User: What surface does this nanobody cover on its target, a DUF2283 domain-containing protein from unclassified Methanosarcinaceae?

Target: MKSIELAPDSINYDLECDCLSVQFIDGKYEFSKEIGSVILDFGTELDGDTLVPLGFEIIDASTVFGCKKSSLTKNFLREMSIRLKISDKIVLSIQLMTLVRNQKLEKSVNAIGVNSSNIPGIDLGFNASGIGSVTA

Starting nanobody: QVQLQESGGGLVQAGGSLRLSCAASGSISSFSAMGWYRQAPGKEREFVAAITSTGYAAYADSVKGRFTISRDNAKNTVYLQMNSLKPEDTAVYYCAVLLFDEDLTEYWGQGTQVTVSS

The two are predicted to dock like this:
């Protein structure tokens, strides 16, 4: 498994739409796979021809994670960890830690899908820490 | 350490139905998926269906509309209702549990034979 650190600005939450998006890498979009409540995007790296996961979107994210919309904003969201493993199936695990009334709250979204597009084997982890400003 | 016990396999005529069950013992996190694979003679094992503890289900294209997966979280039991069975569904069906842990740990049952006669 390769583990990749994401910059905090790779994570975007649109409060008006309740849409969470995460960008893993810049690339040329080709297609998406809906896996559970997660829309996983695939394409080619800007500097290469290799098919890679580019990121994901979650619509109605507060409902999907079971938390308040404010908990997904950078005022409160602190950490996110993502595991994506693709073989004969697609396994996606998204974990986040947010602050609610100064208490840590952990939430997760876990999904399994079918690798019907024969995407080559992938085993990646993505981590983001220090997403918001908690010191002050 | 999860132990899996499958049941419900057998011989059935084409067009018929069977219901597979798989009970898991031991500690299963609420962050898990339970599901089924199958392997026909001379073929590679293939994914059939899986369901998460929150009830989200995924199906292989070959079984969509005919098979229904369900899960009883209190009993740690997964069910596969197989309707409109075809001879091509003949296989050993394996129960599996995937934990959404750091290692994505998987546990496998011993398998149950399903035979669909024409």
């Amino acid at each position: 498994m390769k583990s990749i650190e994401l910059a905090p600005d790779s994570i975007n939450y649109d409060l008006e739409c309740d849409c969470l998006s995460v960008q893993f890498i810049d690339g040329k979009y080709e297609f998406s796979k809906e896996i559970g409540s997660v829309i996983l995007d695939f394409g080619t790296e800007l500097d290469g021809d290799t098919l890679v996961p580019l990121g994901f979107e979650i619509i109605d994210a507060s409902t999907v994670f079971g938390c308040k919309k404010s908990s997904l904003t950078k005022n409160f969201l602190r950490e996110m960890s993502i595991r994506l493993k693709i073989s004969d199936k697609i396994v996606l695990s998204i974990q986040l830690m947010t602050l609610v009334r100064n208490q840590k709250l952990e939430k997760s979204v876990n999904a399994i899908g079918v690798n019907s597009s024969n995407i080559p084997g992938i085993d990646l982890g993505f981590n983001a820490s220090g997403i918001g400003s908690v010191t002050a | 350490q999860v132990q899996l016990q499958e049941s419900g396999g057998g011989l059935v005529q084409a067009g018929g139905s069977l219901r597979l069950s798989c009970a898991a013992s031991g500690s299963i996190s609420s962050f898990s998926a339970m599901g089924w694979y199958r392997q026909a003679p001379g073929k590679e094992r293939e994914f059939v269906a899986a369901i998460t503890s929150t009830g989200y289900a995924a199906y292989a294209d070959s079984v969509k509309g005919r098979f229904t997966i369900s899960r009883d979280n209190a009993k740690n039991t997964v069910y596969l209702q197989m309707n409109s069975l075809k001879p091509e569904d003949t296989a050993v069906y394996y129960c599996a549990v995937l934990l959404f842990d750091e290692d994505l740990t998987e546990y496998w049952g011993q398998g149950t034979q399903v035979t669909v006669s024409s």

Reply: It covers a face of beta strands, where the target's hydrophobic V91, I112 and V114 lie near its positively charged R83, K85 and K89, along with a loop at G36. Numbering runs sequentially along each chain, without an antibody scheme. All structures and binding effects here are computed, and none is measured.

User: What is the expected binding outcome of L98P in the nanobody?

Reply: Probably greatly diminished binding. The binder's L98, in CDR3, rests against the target's V91, and with proline the complex has no reliable predicted arrangement. Proline restricts the backbone and lacks an amide hydrogen, so it may distort the base of the loop.

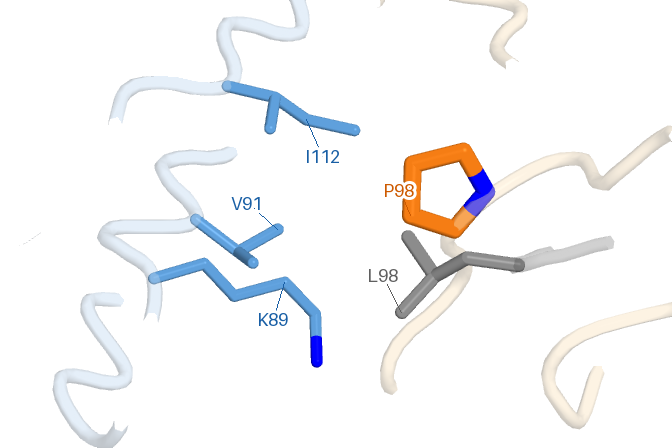
L98P near target residues K89, V91 and I112, with the old side chain gray, the new one orange and the target's residues blue. Only one of the repeated predictions is pictured each time, with dashes for its possible hydrogen bonds; some don't hold up in repeat predictions, and the text doesn't count them.

User: What happens to binding when the binder carries F100W/D103A?

Reply: It probably deteriorates. In CDR3, W100 keeps the phenylalanine's contacts with the target's V91 and N110 and adds I112, while position 103 only grazes the target's R83 either way. The bigger ring may fit less well, or the lost negative charge may matter, but the pair leaves that unresolved.

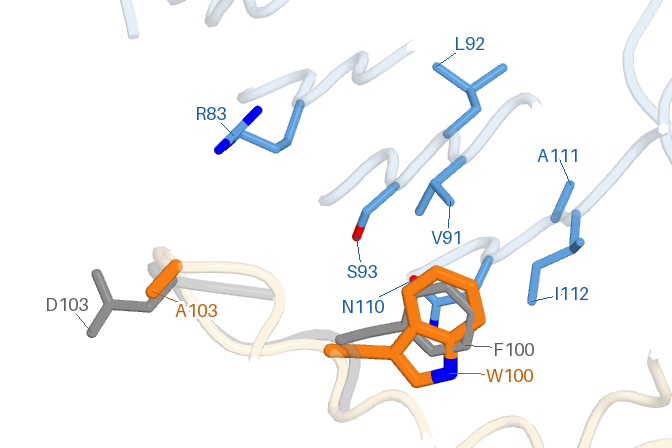
F100W/D103A with target residues including R83, V91, N110 and I112.

User: Tell me if L104E compromises binding.

Reply: Yes, severely, according to the prediction. L104 in CDR3 lies against the target's R83, K85 and V91, and glutamate leaves no dependable model of the complex. Arginine and lysine have long hydrocarbon stems beneath their charges, so this patch likely suits a hydrophobic partner better than an acid.

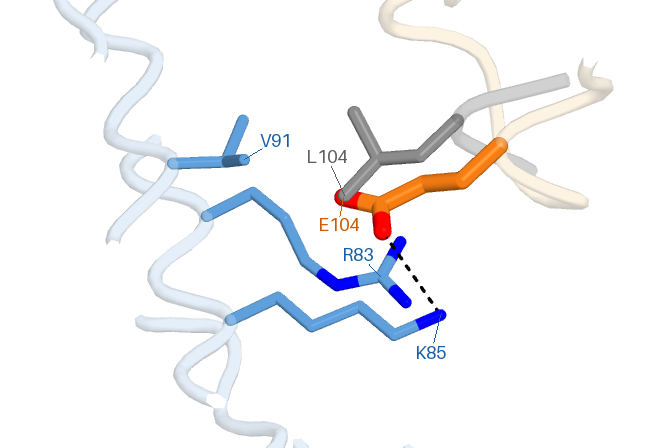
L104E beside the target's R83, K85 and V91.

User: What outcome is expected for A50H/L98Y?

Reply: Probably much weaker binding. A50 in CDR2 touches the target's I112 and L98 touches its V91, but the variant cannot be placed on the target with confidence. Either rigid ring could crowd this hydrophobic area, and neither can be blamed individually.

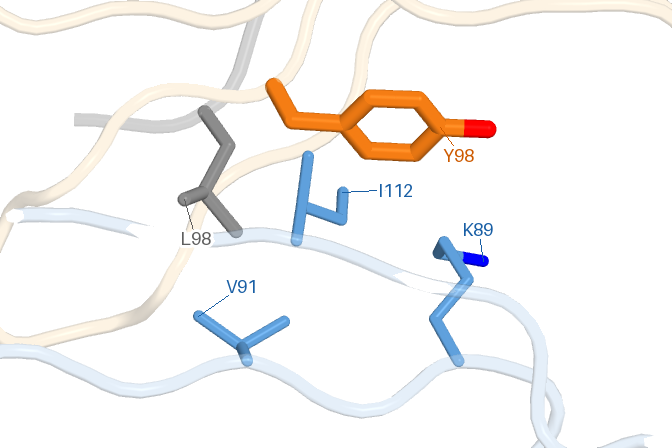
The L98Y change near the target's K89, V91 and I112.

User: What does Y59F do to binding?

Reply: Binding probably stays level. This CDR2 residue only brushes the target's V114 with either ring, so the tyrosine's hydroxyl appears to contribute little.

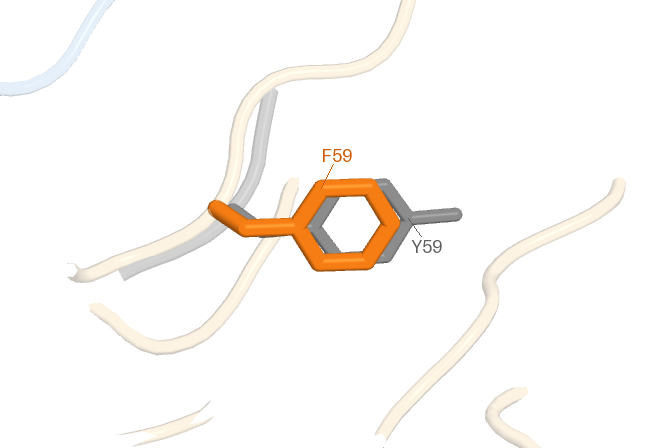
Y59F, with no target residue close enough to be drawn.

User: Does F100P compromise binding?

Reply: Yes, the predicted loss is large. F100 lies over the target's V91 and N110, and proline gives no trustworthy binding position. It removes a broad aromatic surface and may also reshape CDR3.

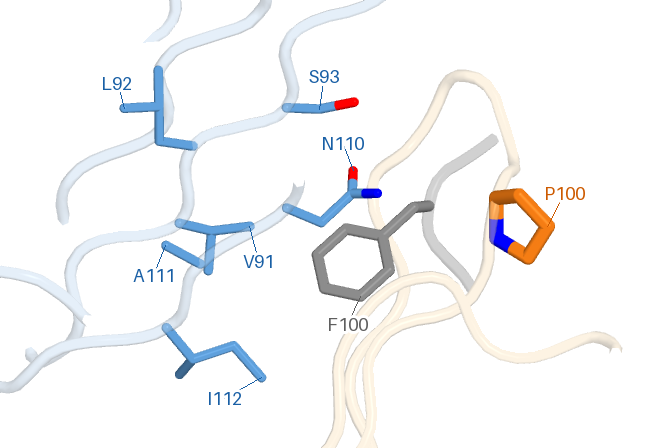
F100P with target residues including V91, N110 and I112.

User: What is the expected outcome of Y56E?

Reply: Probably unchanged binding. Y56 in CDR2 touches the target's I35 and G36 and hydrogen-bonds to the G36 backbone. Glutamate keeps touching G36, lets go of I35 and bonds to the target's S37 instead. That looks like an even trade at a site that tolerates varied chemistry.

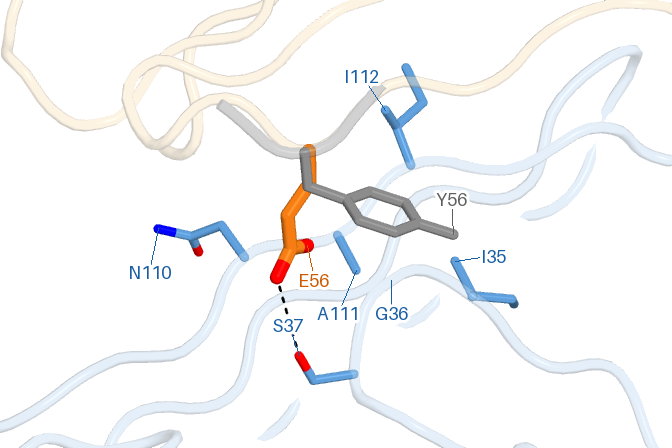
Y56E with target residues including I35, G36 and S37.

User: What happens to binding with A50M?

Reply: It probably improves, and this variant becomes the running best. Alanine touches only the target's I112, whereas methionine also reaches its K89, and the binder's framework Y37 gains a hydrogen bond to the target's D88. The long, flexible side chain plausibly fills space that alanine leaves empty.

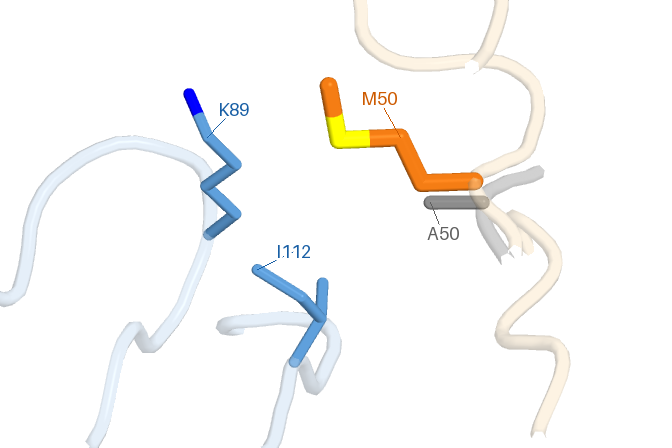
A50M beside the target's K89 and I112.

User: Tell me if adding L104F compromises binding.

Reply: It doesn't; it is predicted to strengthen it, so L104F joins A50M in the running best. Phenylalanine retains the leucine's contacts with the target's R83, K85 and V91 and extends to S93, while the binder's F100 picks up the target's A111. A flat hydrophobic ring seems to cover these strands more fully, which fits the poor result with glutamate.

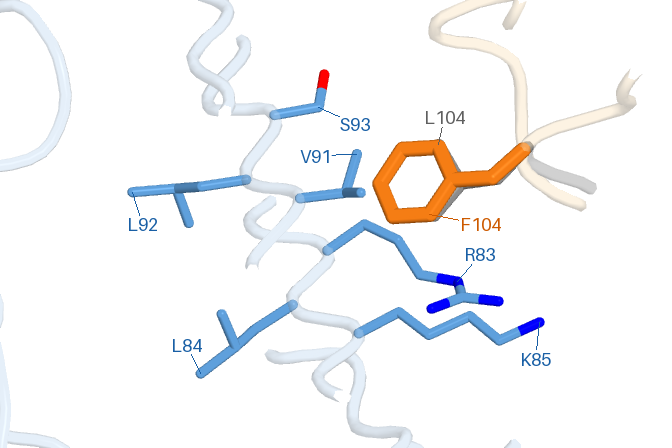
L104F with target residues including R83, K85, V91 and S93.

User: What is the expected binding outcome of Y56M/L98I?

Reply: Probably improved binding, and both changes enter the running best. M56 gives up the tyrosine's I35 contact and backbone hydrogen bond, keeps G36 and reaches the target's A111 and I112. Position 98 shifts from the target's V91 to K89, which the binder's M50 stops touching.

The binder's F104 also gains the target's L84 and L92, and its E102 meets the target's M1. Better hydrophobic fit across the face may explain the result, but neither change can take the credit alone.

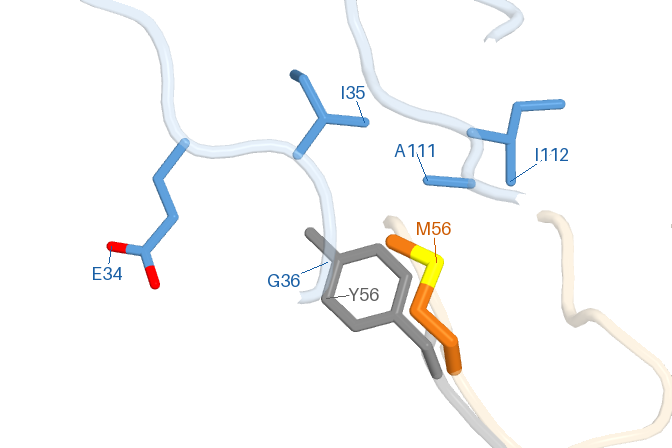
The Y56M change with target residues including G36, A111 and I112.

User: What happens when that binder carries F100I?

Reply: Binding probably deteriorates sharply. F100 now spans the target's V91, S93, N110 and A111, and isoleucine holds only V91 and N110. The binder's E102 loses M1 and its backbone hydrogen bond to the target's R83, and A33 in CDR1 loses the target's I112. New contacts elsewhere do not compensate, suggesting that the ring helps seat the whole loop.

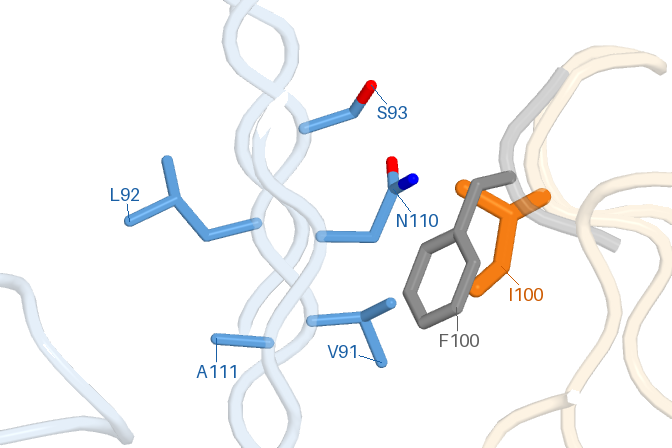
F100I with target residues including V91, S93, N110 and A111.

User: Tell me if F31L compromises binding.

Reply: No, predicted binding is intact, though no better, so F31 stays. This CDR1 position only skims the target's S108 and N110 with either side chain, and the ring seems dispensable there.

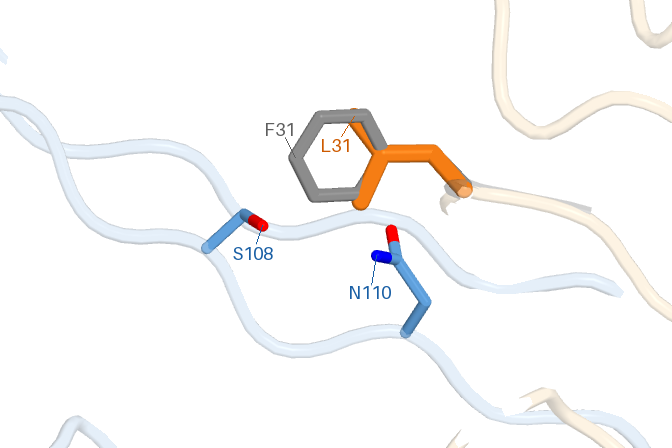
F31L near the target's S108 and N110.

User: What outcome is expected for F100L?

Reply: Probably greatly diminished binding. Of the phenylalanine's partners on the target, leucine keeps only N110. The binder's F104 also loses L84 and L92, and E102 loses M1, despite gains by F31 and M56. As with isoleucine, being hydrophobic apparently cannot replace the ring's flat shape and reach.

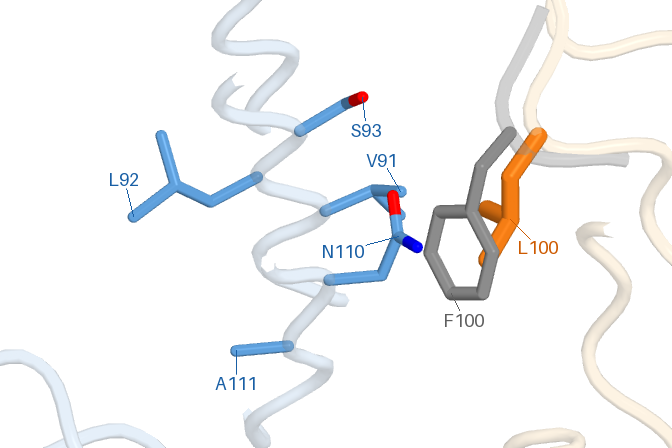
F100L with target residues including V91, S93, N110 and A111.

User: What happens to binding with F31Y/E106K?

Reply: It probably falls a long way. Position 31 remains in glancing contact with the target's S108 and N110. In CDR3, however, E106 forms a salt bridge with the target's K89, and lysine replaces it with neighboring positive charges. Contacts with the target's D88, A111 and L84 also slip. Repulsion is the likelier cause, although E106K is not tested alone.

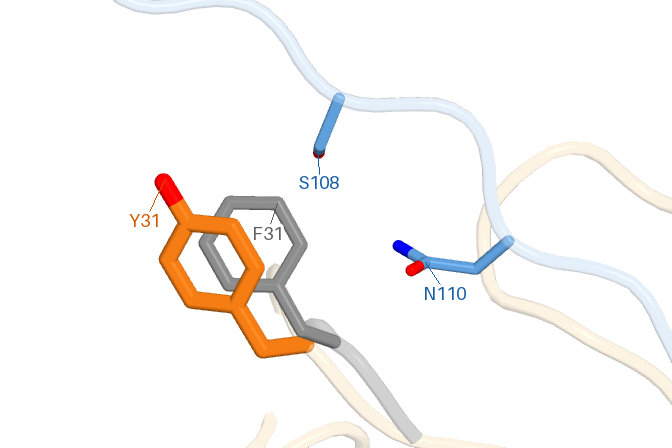
The F31Y change near the target's S108 and N110.

User: Does Y59F compromise binding in the current running best?

Reply: No, binding is predicted to hold about steady, and Y59 stays. Either ring again makes only marginal contact with the target's V114, so the intervening changes seem to give the hydroxyl no new role.

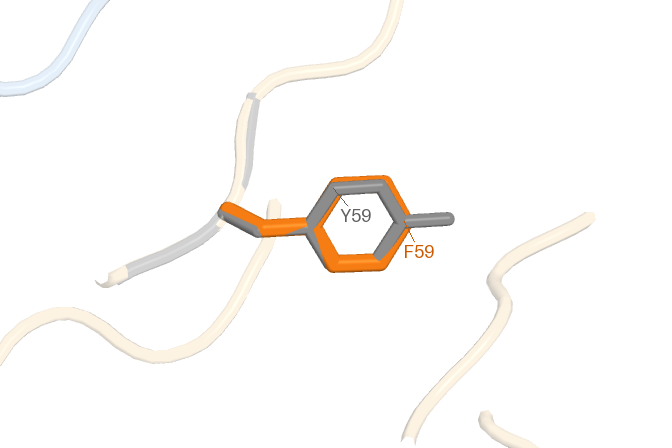
Y59F, with no target residue near enough to appear.

User: What is the expected binding outcome of F104W?

Reply: Probably much weaker binding. Tryptophan keeps the target's R83, K85, V91, L92 and S93 but loses L84. The binder's F100 loses A111 and E102 loses M1, while M50, T52 and A58 gain contacts. These modest shifts do not fully explain so large a drop, though the double ring may be too bulky for the site.

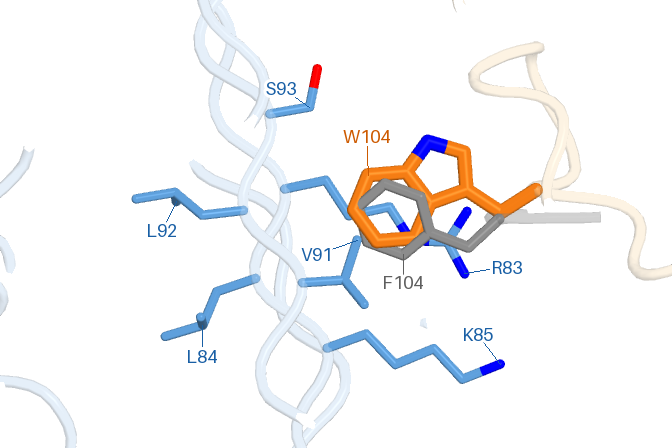
F104W with the target's R83, L84, K85, V91, L92 and S93.

User: What happens when the running best carries F100P?

Reply: Binding probably deteriorates badly, as it does in the starting design. Proline makes no lasting contact where phenylalanine covers the target's V91, S93, N110 and A111. The binder's T52 hydrogen-bonds to the N110 backbone, but A33 loses I112 and F104 loses L84 and L92. The retained changes apparently cannot make up for the missing ring.

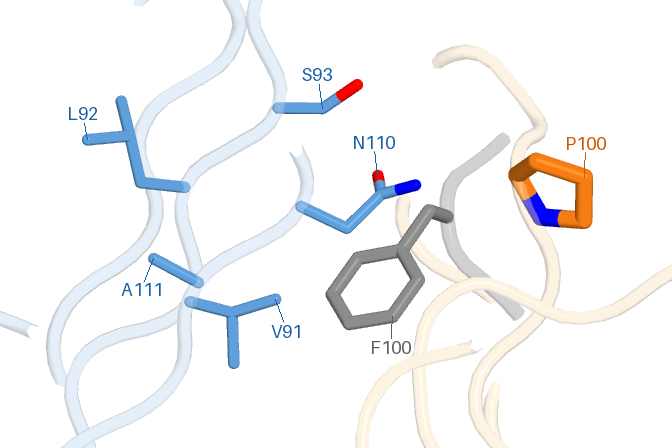
F100P with target residues including V91, S93, N110 and A111.

User: Tell me if M50A compromises binding.

Reply: Yes, predicted binding is weaker, so M50 stays. Both side chains touch the target's I112, and with alanine the binder's Y37 and A58 even gain contacts, with the target's K89 and G113 respectively. Those contacts do not explain the loss. Since methionine is favored even without reaching K89, its benefit may come from filling space beside I112.

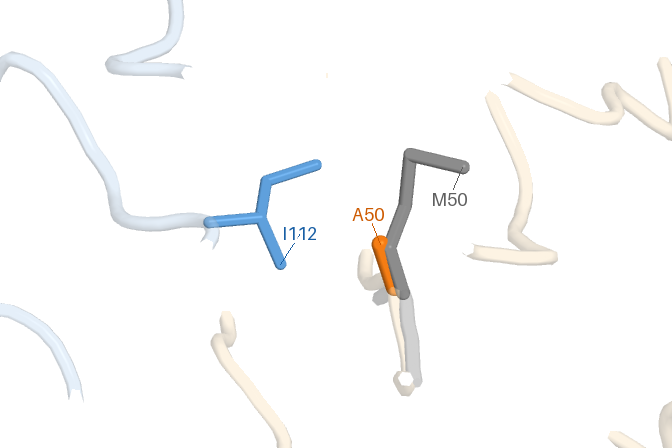
M50A beside the target's I112.

User: Which design is best overall?

Reply: The one carrying A50M/Y56M/L98I/L104F. It is predicted to bind far better than the start, with a confidently modelled interface.

Final nanobody: QVQLQESGGGLVQAGGSLRLSCAASGSISSFSAMGWYRQAPGKEREFVAMITSTGMAAYADSVKGRFTISRDNAKNTVYLQMNSLKPEDTAVYYCAVILFDEDFTEYWGQGTQVTVSS

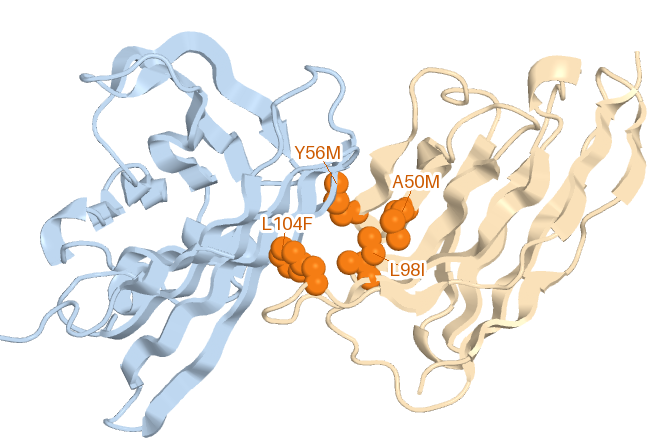
The whole final complex, with the target pale blue, the binder pale orange and the side chains that differ from the start as orange spheres.

User: What does this target want from a binder?

Reply: The predictions favor well-fitted hydrophobic side chains across its strands. In CDR3, they favor phenylalanine at 100, over the target's V91, S93, N110 and A111, and at 104, over R83 to K85 and V91 to S93. Around the target's I112, they favor methionine at binder position 50, alongside A33. M56 and I98 are favored as a pair, reaching the target's G36, A111 and I112 and its K89 respectively.

Polar contacts complete the modelled interface. The binder's E106 pairs with the target's K89, Y37 hydrogen-bonds to D88 and K89, and the E102 backbone bonds to R83. Framework F47 adds nonpolar contact with K89 and V114. Binder positions 31 and 59 tolerate F31L and Y59F without predicted gain.

The predictions argue against proline at 98 or 100, isoleucine or leucine at 100, glutamate or tryptophan at 104, and alanine at 50. With less certainty, because each comes paired with another change, they also disfavor histidine at 50, tyrosine at 98, tryptophan at 100 and a positive charge at 106.